Mutating a minibinder against a putative gamma-glutamylcyclotransferase

The target is a putative gamma-glutamylcyclotransferase from a Hydrogenedentes bacterium, possibly just one domain of the protein.

Target sequence: MNHLVFAYGTLLISGVQEAVLGRAIPGRPDRLRGYRKTTLQDGTDSFPNLAPEADGRVDGRVIEVTQDELNRIDMYEGDLYARHRVTLESGTEAWVYYS

Starting binder, 94 residues: EELFSYEEIEEILRELFDEHPEEFRKEFDEAWEKYLKKGGDGSIEDHFKFIKKAIRLAFEALRDLLNKNGGKPPTIEEIKKYMRDNVSKIEFRR

The two are predicted to dock like this:
């Protein structure tokens, strides 16, 4: 019942993982093709985001989480992002958060 | 801003947090306590939203200080001071 999440933004920070998940999860490097990093504006704040781009590549890390941990990531990412299913360059299927 | 891309600033920030985890944890804890005194509700959801905005503030501190310093990396104390001077700007949607 574990899930794979592709992290490309602030969830990569070990201190964030500790605060949100209760533990650090280094994960393993991977890449998402067909997207590029962008920013999402929320008022005067901007946050990491993704947009489709045919030649795009986003480096990140895959972390393996429990269902409870996935629910916490949902809370952390909030209403601005949705969870999407992707197949990474390695062939790994994972969740990724973007608007 | 033009001295470094958004991705370069994110990478530098992540390295700083990972190299100085206790110092940033202390800074975030102090800012969280101030937020609660201003009427924050203290729920887990509110705390996570606070963390997200606090990291954005740290990103802005790093970006602004890099530009001000001509690309010379700021010290941890410079980042912490910037964050303390601006922590009152952290707001949540309600």

The target's site includes a largely hydrophobic surface formed by Ile13 and the helical residues Val16, Ala19, Val20, Met75 and Tyr76, along with strand residues Lys37, Thr39 and Asp45 to Pro48. The binder meets it with its first and third helices.

All structures and binding outcomes here come from computation, not measurement. Each design is built on, and compared with, the best one so far, called the reference, which is initially the starting binder. Mutations always refer to the binder.

Design 1. I51V shortens an isoleucine in helix 3 that only grazes target Ala19 and Tyr76. The variant's predicted affinity probably stays level with the reference. Val51 rests against both residues, so a smaller branched side chain seems adequate, but it is not adopted.

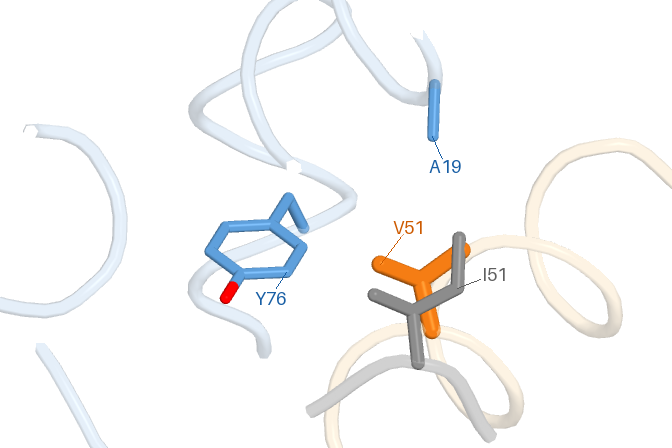
I51V beside target Ala19 and Tyr76, with the old side chain in gray, the new one in orange and target residues in blue. The close-ups each come from a single predicted structure, whose polar contacts are dashed; the discussion ignores those that don't recur across predictions.

Design 2. D18H replaces an aspartate hydrogen-bonded to target Ser14, including its backbone, and F48Y alters a ring lying against target Val20, Arg72, Met75 and Tyr76. Together they are predicted to disfavor binding and are dropped. His18 makes no lasting contact, while Tyr48 bonds to the Val20 backbone but leaves Arg72. Losing the Ser14 bonds may outweigh that gain, though either mutation could be responsible.

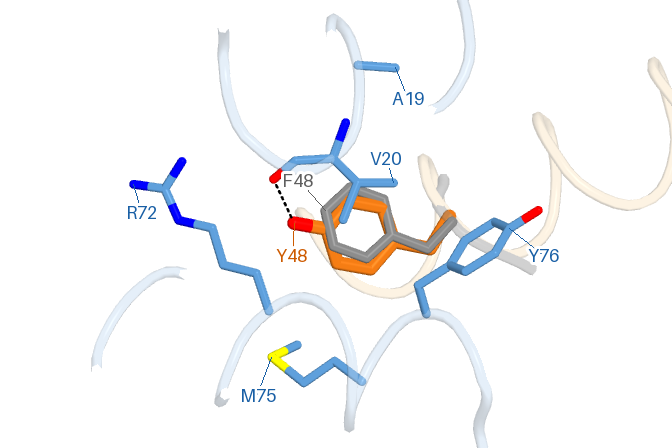
F48Y among target Ala19, Val20, Arg72, Met75 and Tyr76.

Design 3. F48L changes that same ring alone. Predicted binding is essentially unchanged, and the reference stands. Leu48 keeps target Val20, Arg72 and Met75 but loses Tyr76, and binder Lys52 loses its bond to the backbone of target Glu77. An aliphatic side chain apparently covers this patch well enough.

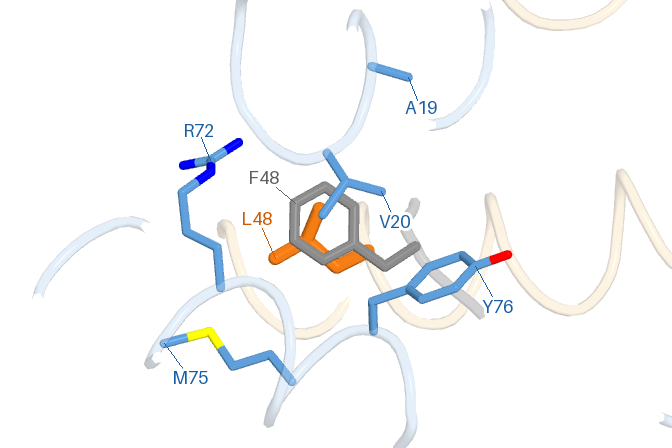
F48L with target Val20, Arg72, Met75 and Tyr76.

Design 4. Y6N replaces a tyrosine resting on target Thr39. K52E reverses the charge of a lysine that touches target Phe47 and Tyr76 and bonds to the Glu77 backbone. Adding the pair greatly loosens the predicted grip, and it is discarded. No reliable binding arrangement emerges. Glutamate cannot donate lysine's hydrogen bond and may repel Glu77, but the lost ring at position 6 could also matter.

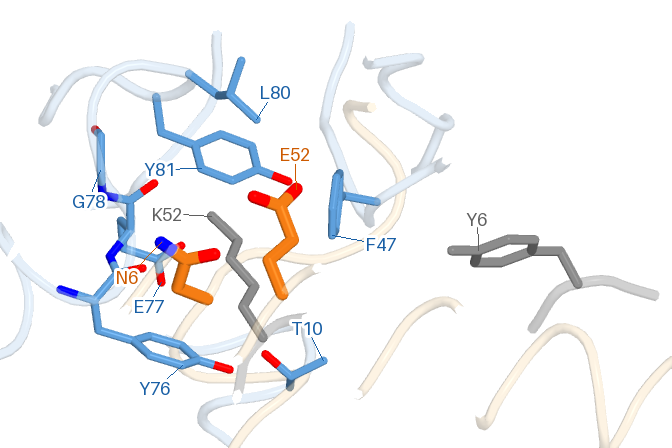
K52E and Y6N laid onto the earlier design's pose, with target residues including Phe47, Tyr76 and Glu77.

Design 5. E7M replaces a glutamate leaning on target Lys37, and R93A trims a loop arginine with no steady target contact. The modelled interaction is neither stronger nor weaker, so neither is kept. Met7 still touches Lys37 and Ala93 stays clear of the target, suggesting that neither charge is essential.

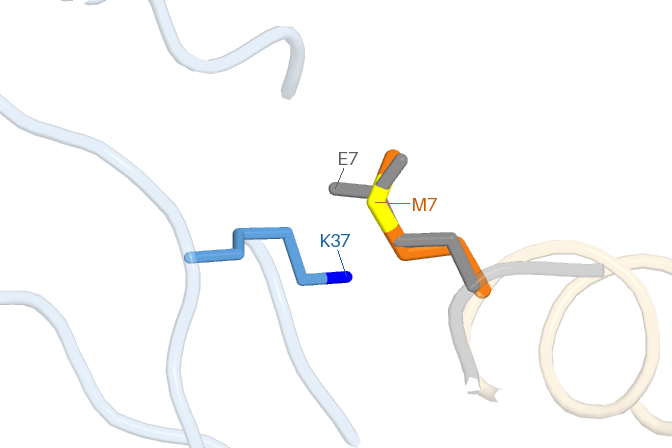
E7M next to target Lys37.

Design 6. F48K puts a charge in place of the ring beside target Val20 and Met75, while K52R enlarges the lysine beside target Tyr76 and Glu77. Predicted affinity sinks far below the reference, which stays. The complex cannot be modelled with confidence. Burying a lysine in a greasy patch is a plausible cause, although this pair cannot separate it from the arginine.

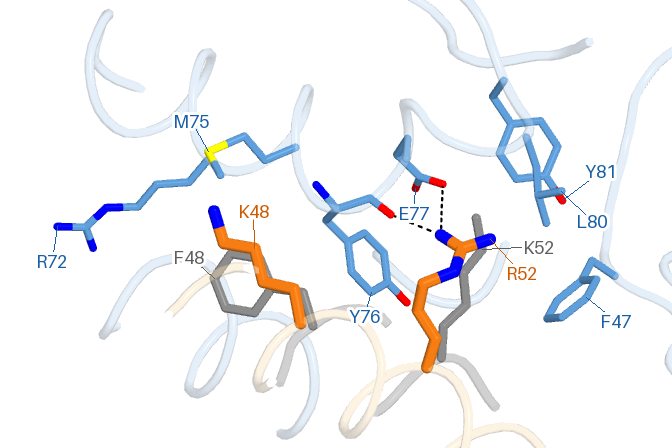
K52R and F48K with target Phe47, Arg72, Met75, Tyr76 and Glu77.

Design 7. R56H replaces an arginine that lies along target Asp45 and Ser46 and bonds to the serine's backbone and side chain. Its predicted influence on binding is neutral, and it is not retained. His56 touches both residues and keeps the backbone bond, which may be all the position needs.

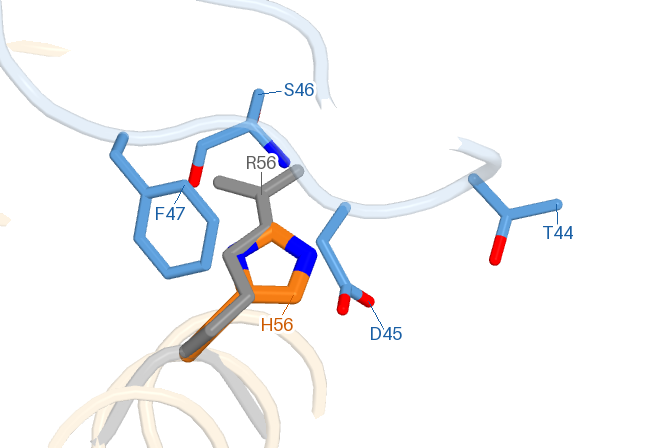
R56H beside target Thr44, Asp45, Ser46 and Phe47.

Design 8. I55W enlarges an isoleucine that touches target Thr10 and Val16. Computed binding remains about the same, leaving the reference in place. Trp55 keeps Val16 and trades Thr10 for Ile13, so there seems to be room for bulk without a reward for it.

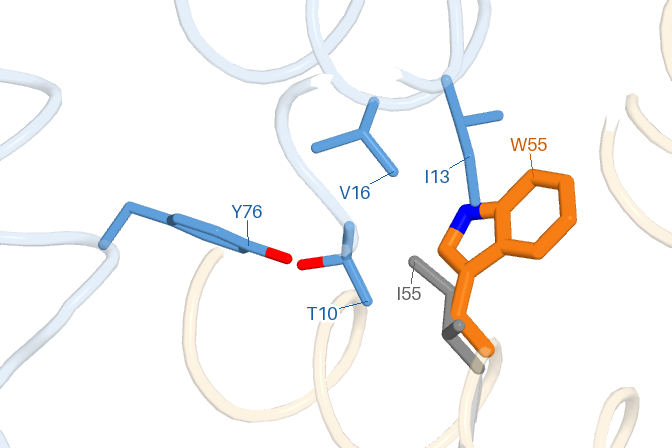
I55W among target Thr10, Ile13, Val16 and Tyr76.

Design 9. I55V shrinks the same isoleucine between target Thr10 and Val16. This leaves the predicted grip much as it was, and isoleucine stays. Val55 touches only Thr10. Taken with tryptophan, this suggests that the size of the hydrophobic group matters little here.

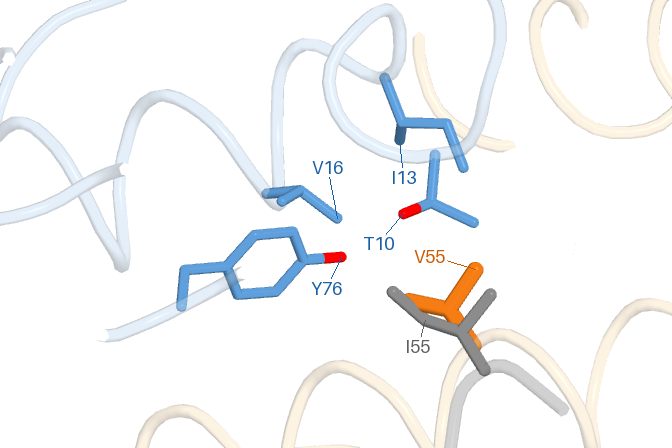
I55V among target Thr10, Ile13, Val16 and Tyr76.

Design 10. F17L replaces a helix 1 phenylalanine in contact with target Ile13. It makes the predicted interaction stronger and becomes the reference. Leu17 keeps the contact, and binder Ile55 now reaches Ile13 too. The smaller side chain may let both helices settle around that residue.

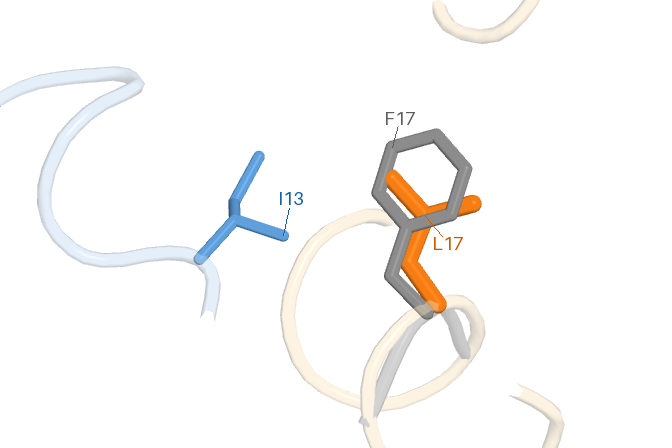
F17L against target Ile13.

Design 11. D18E lengthens the aspartate bonded to target Ser14, and F48K again replaces the ring on the target's Val20 and Met75 patch. Predicted affinity falls far below the reference, and both are rejected. No dependable pose is found. Suspicion falls on Lys48, shared with design 6, though it has had a partner each time.

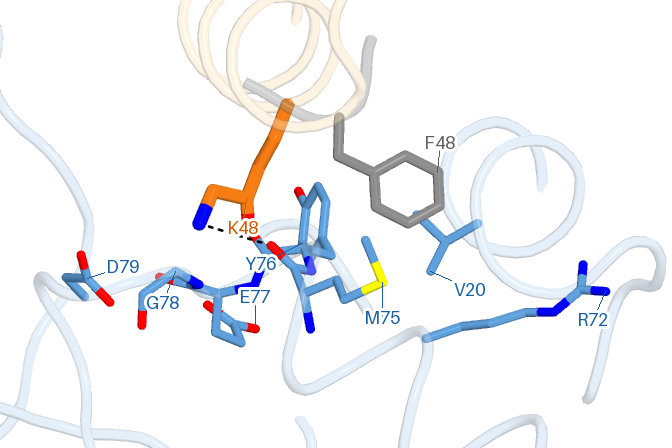
F48K with target residues including Val20, Arg72, Met75, Tyr76 and Glu77.

Design 12. A54F and N67E change two helix 3 residues, neither in steady contact with the target. The pair is predicted to favor binding strongly and joins Leu17 in the new reference. Neither new residue holds a target contact, and binder Lys53 loses its salt bridge to target Asp45, so the contacts do not explain the gain. An effect on the binder's own fold is possible, but neither mutation can be credited alone.

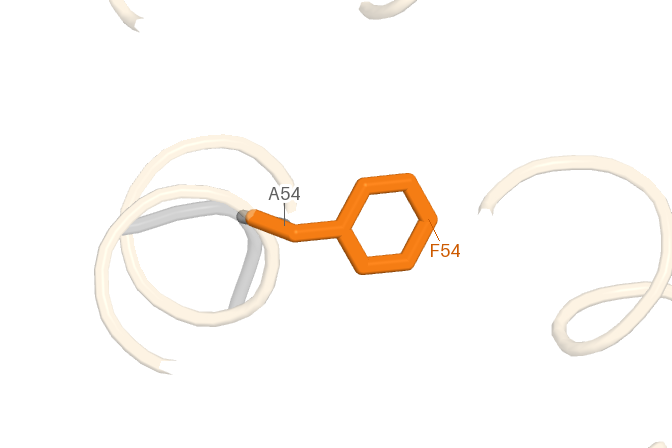
A54F, with no target residue close enough to draw.

Design 13. F48K now comes alone, replacing the ring against target Val20, Arg72, Met75 and Tyr76. Predicted binding deteriorates sharply, and phenylalanine stays. Again the binder has no trustworthy placement. Lys48 is therefore enough to do the damage, probably because its charge is costly to bury and would sit near Arg72.

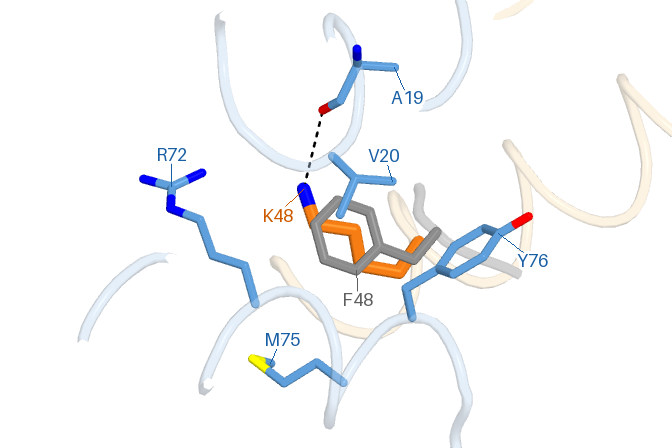
F48K among target Ala19, Val20, Arg72, Met75 and Tyr76.

Design 14. I44H replaces a helix 3 isoleucine resting against target Met75. It greatly weakens the modelled grip and is set aside. His44 only brushes the methionine. A flat, polar ring probably substitutes poorly for this aliphatic contact.

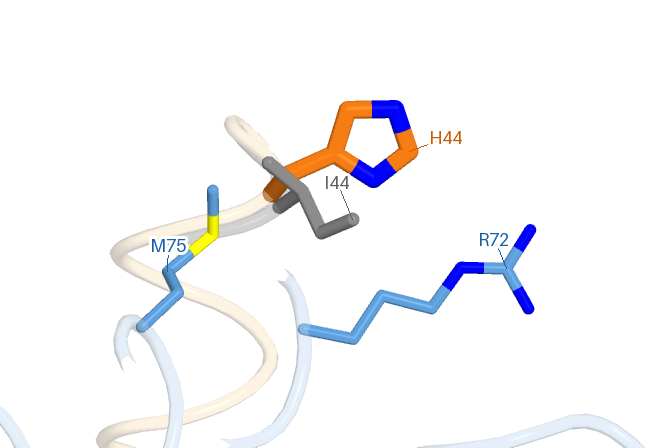
I44H near target Arg72 and Met75.

Design 15. F48A removes the ring that spans target Val20, Arg72, Met75 and Tyr76. The predicted interaction is about as strong as before, and the reference stands. Ala48 touches just Met75 and Tyr76. Binder Lys52 and Arg56 lose their hydrogen bonds to the target, while binder Tyr6 gains target Phe47 and Pro48, and binder Glu7 regains target Lys37. These shifts may compensate, and position 48 appears to tolerate lost bulk far better than a lysine's charge.

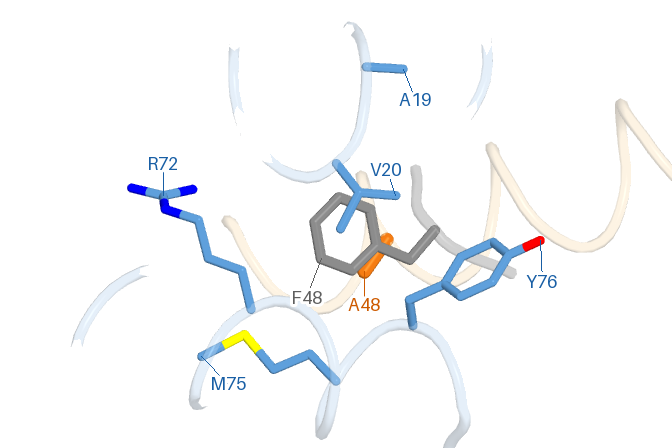
F48A among target Ala19, Val20, Arg72, Met75 and Tyr76.

Design 16. Y6F removes the hydroxyl from a tyrosine that touches target Thr39 and, in this reference, bonds to the Ser46 backbone. D18E lengthens the aspartate bonded to target Ser14. Predicted affinity probably stays level, and neither is adopted. Phe6 lies against Thr39, Ser46 and Phe47, and Glu18 preserves the Ser14 bonds. Added nonpolar contact may offset the Ser46 bonds lost by both position 6 and binder Arg56.

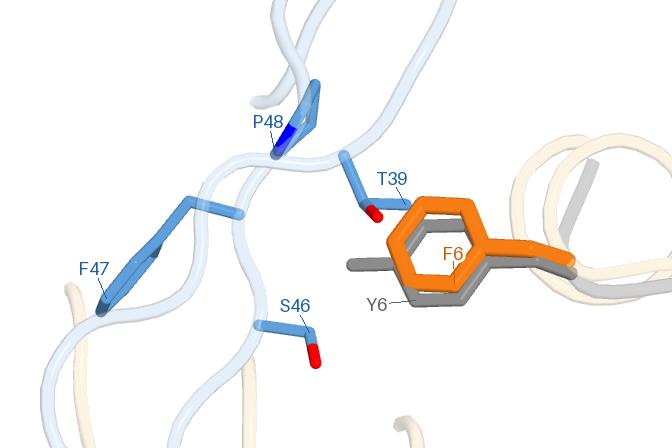
Y6F with target Thr39, Ser46, Phe47 and Pro48.

Design 17. S43T in a loop and L57I in helix 3 change residues with no steady target contact. They are predicted to disfavor binding and are dropped. Neither new residue engages the target, so the contacts offer no explanation. Both add branching near the backbone, which might disturb helix 3.

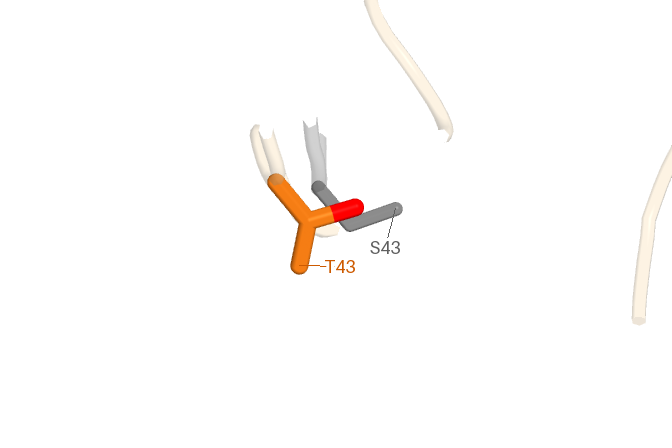
S43T, with no target residue near enough to draw.

Design 18. H20N changes a loop histidine without lasting target contacts, and I44L alters the isoleucine against target Met75. Computed binding holds about steady, as does the reference. Asn20 stays clear of the target and Leu44 keeps the Met75 contact. Set beside histidine at 44, this suggests that aliphatic character matters more than exact shape.

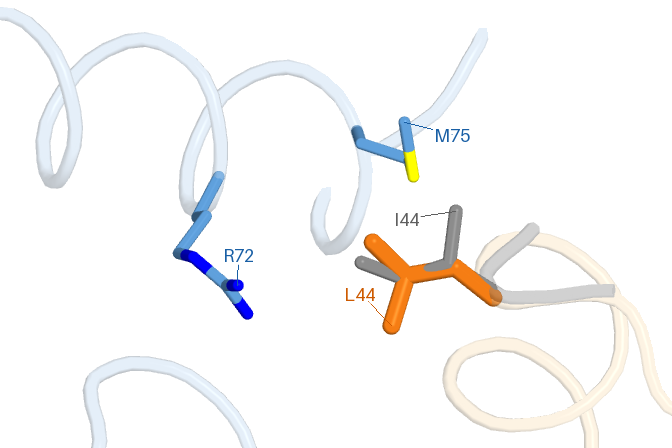
I44L near target Arg72 and Met75.

Design 19. E10G removes a glutamate that forms a salt bridge with target Lys37, and F48H replaces the ring on the target's Val20 and Met75 patch. Together they loosen the predicted grip and are not kept. Gly10 loses the bridge, His48 touches only Met75 and Tyr76, and binder Arg56 loses its bond to the backbone of target Ser46. Alanine at 48 kept the same two contacts without penalty, so histidine's polarity, the missing bridge or glycine's weakening of helix 1 are likelier causes.

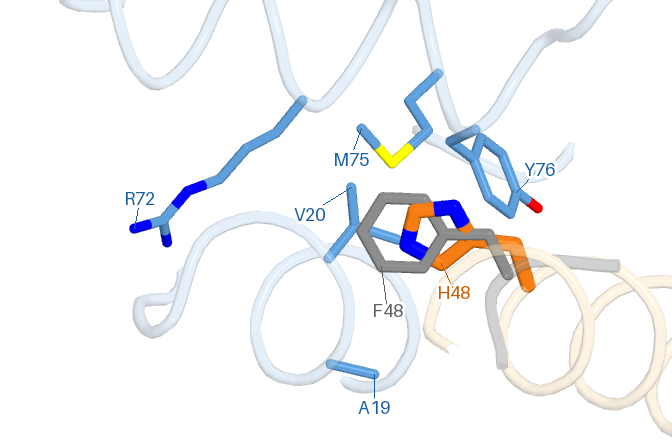
F48H among target Ala19, Val20, Arg72, Met75 and Tyr76.

The best design overall is design 12, carrying F17L, A54F and N67E. It is predicted to bind far better than the starting binder, with a confidently modelled interface.

Final sequence: EELFSYEEIEEILRELLDEHPEEFRKEFDEAWEKYLKKGGDGSIEDHFKFIKKFIRLAFEALRDLLEKNGGKPPTIEEIKKYMRDNVSKIEFRR

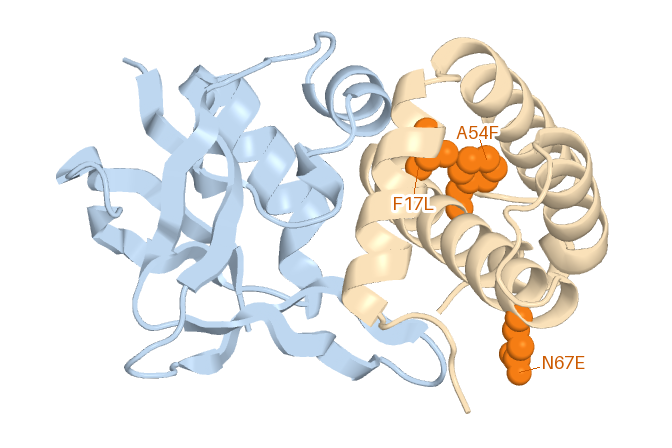
The final complex, with the target in pale blue, the binder in pale orange and side chains changed from the start as orange spheres.

The predictions favor a nonpolar face on binder helix 3. Position 44 suits isoleucine or leucine against target Met75, and position 48 accepts phenylalanine, leucine or even alanine over the Met75 patch. Hydrophobic residues at 51 and 55 cover target Val16, with some freedom in size. On helix 1, leucine is favored over phenylalanine at 17, against target Ile13. Binder Phe54 and Glu67 are favored as a pair, although neither holds a target contact.

Around that core, the favored design has an aromatic ring at 6 by target Thr39, glutamate at 10 for target Lys37, a carboxylate at 18 for target Ser14, lysine at 52 for the backbone of target Tyr76, and a hydrogen-bond donor at 56 for target Ser46. Evidence for the first four comes only from paired mutations, and the bonds at 52 and 56 can lapse without a predicted penalty. The predictions argue most clearly against lysine at 48 and histidine at 44, and also caution against Y6N with K52E, D18H with F48Y, E10G with F48H, and S43T with L57I.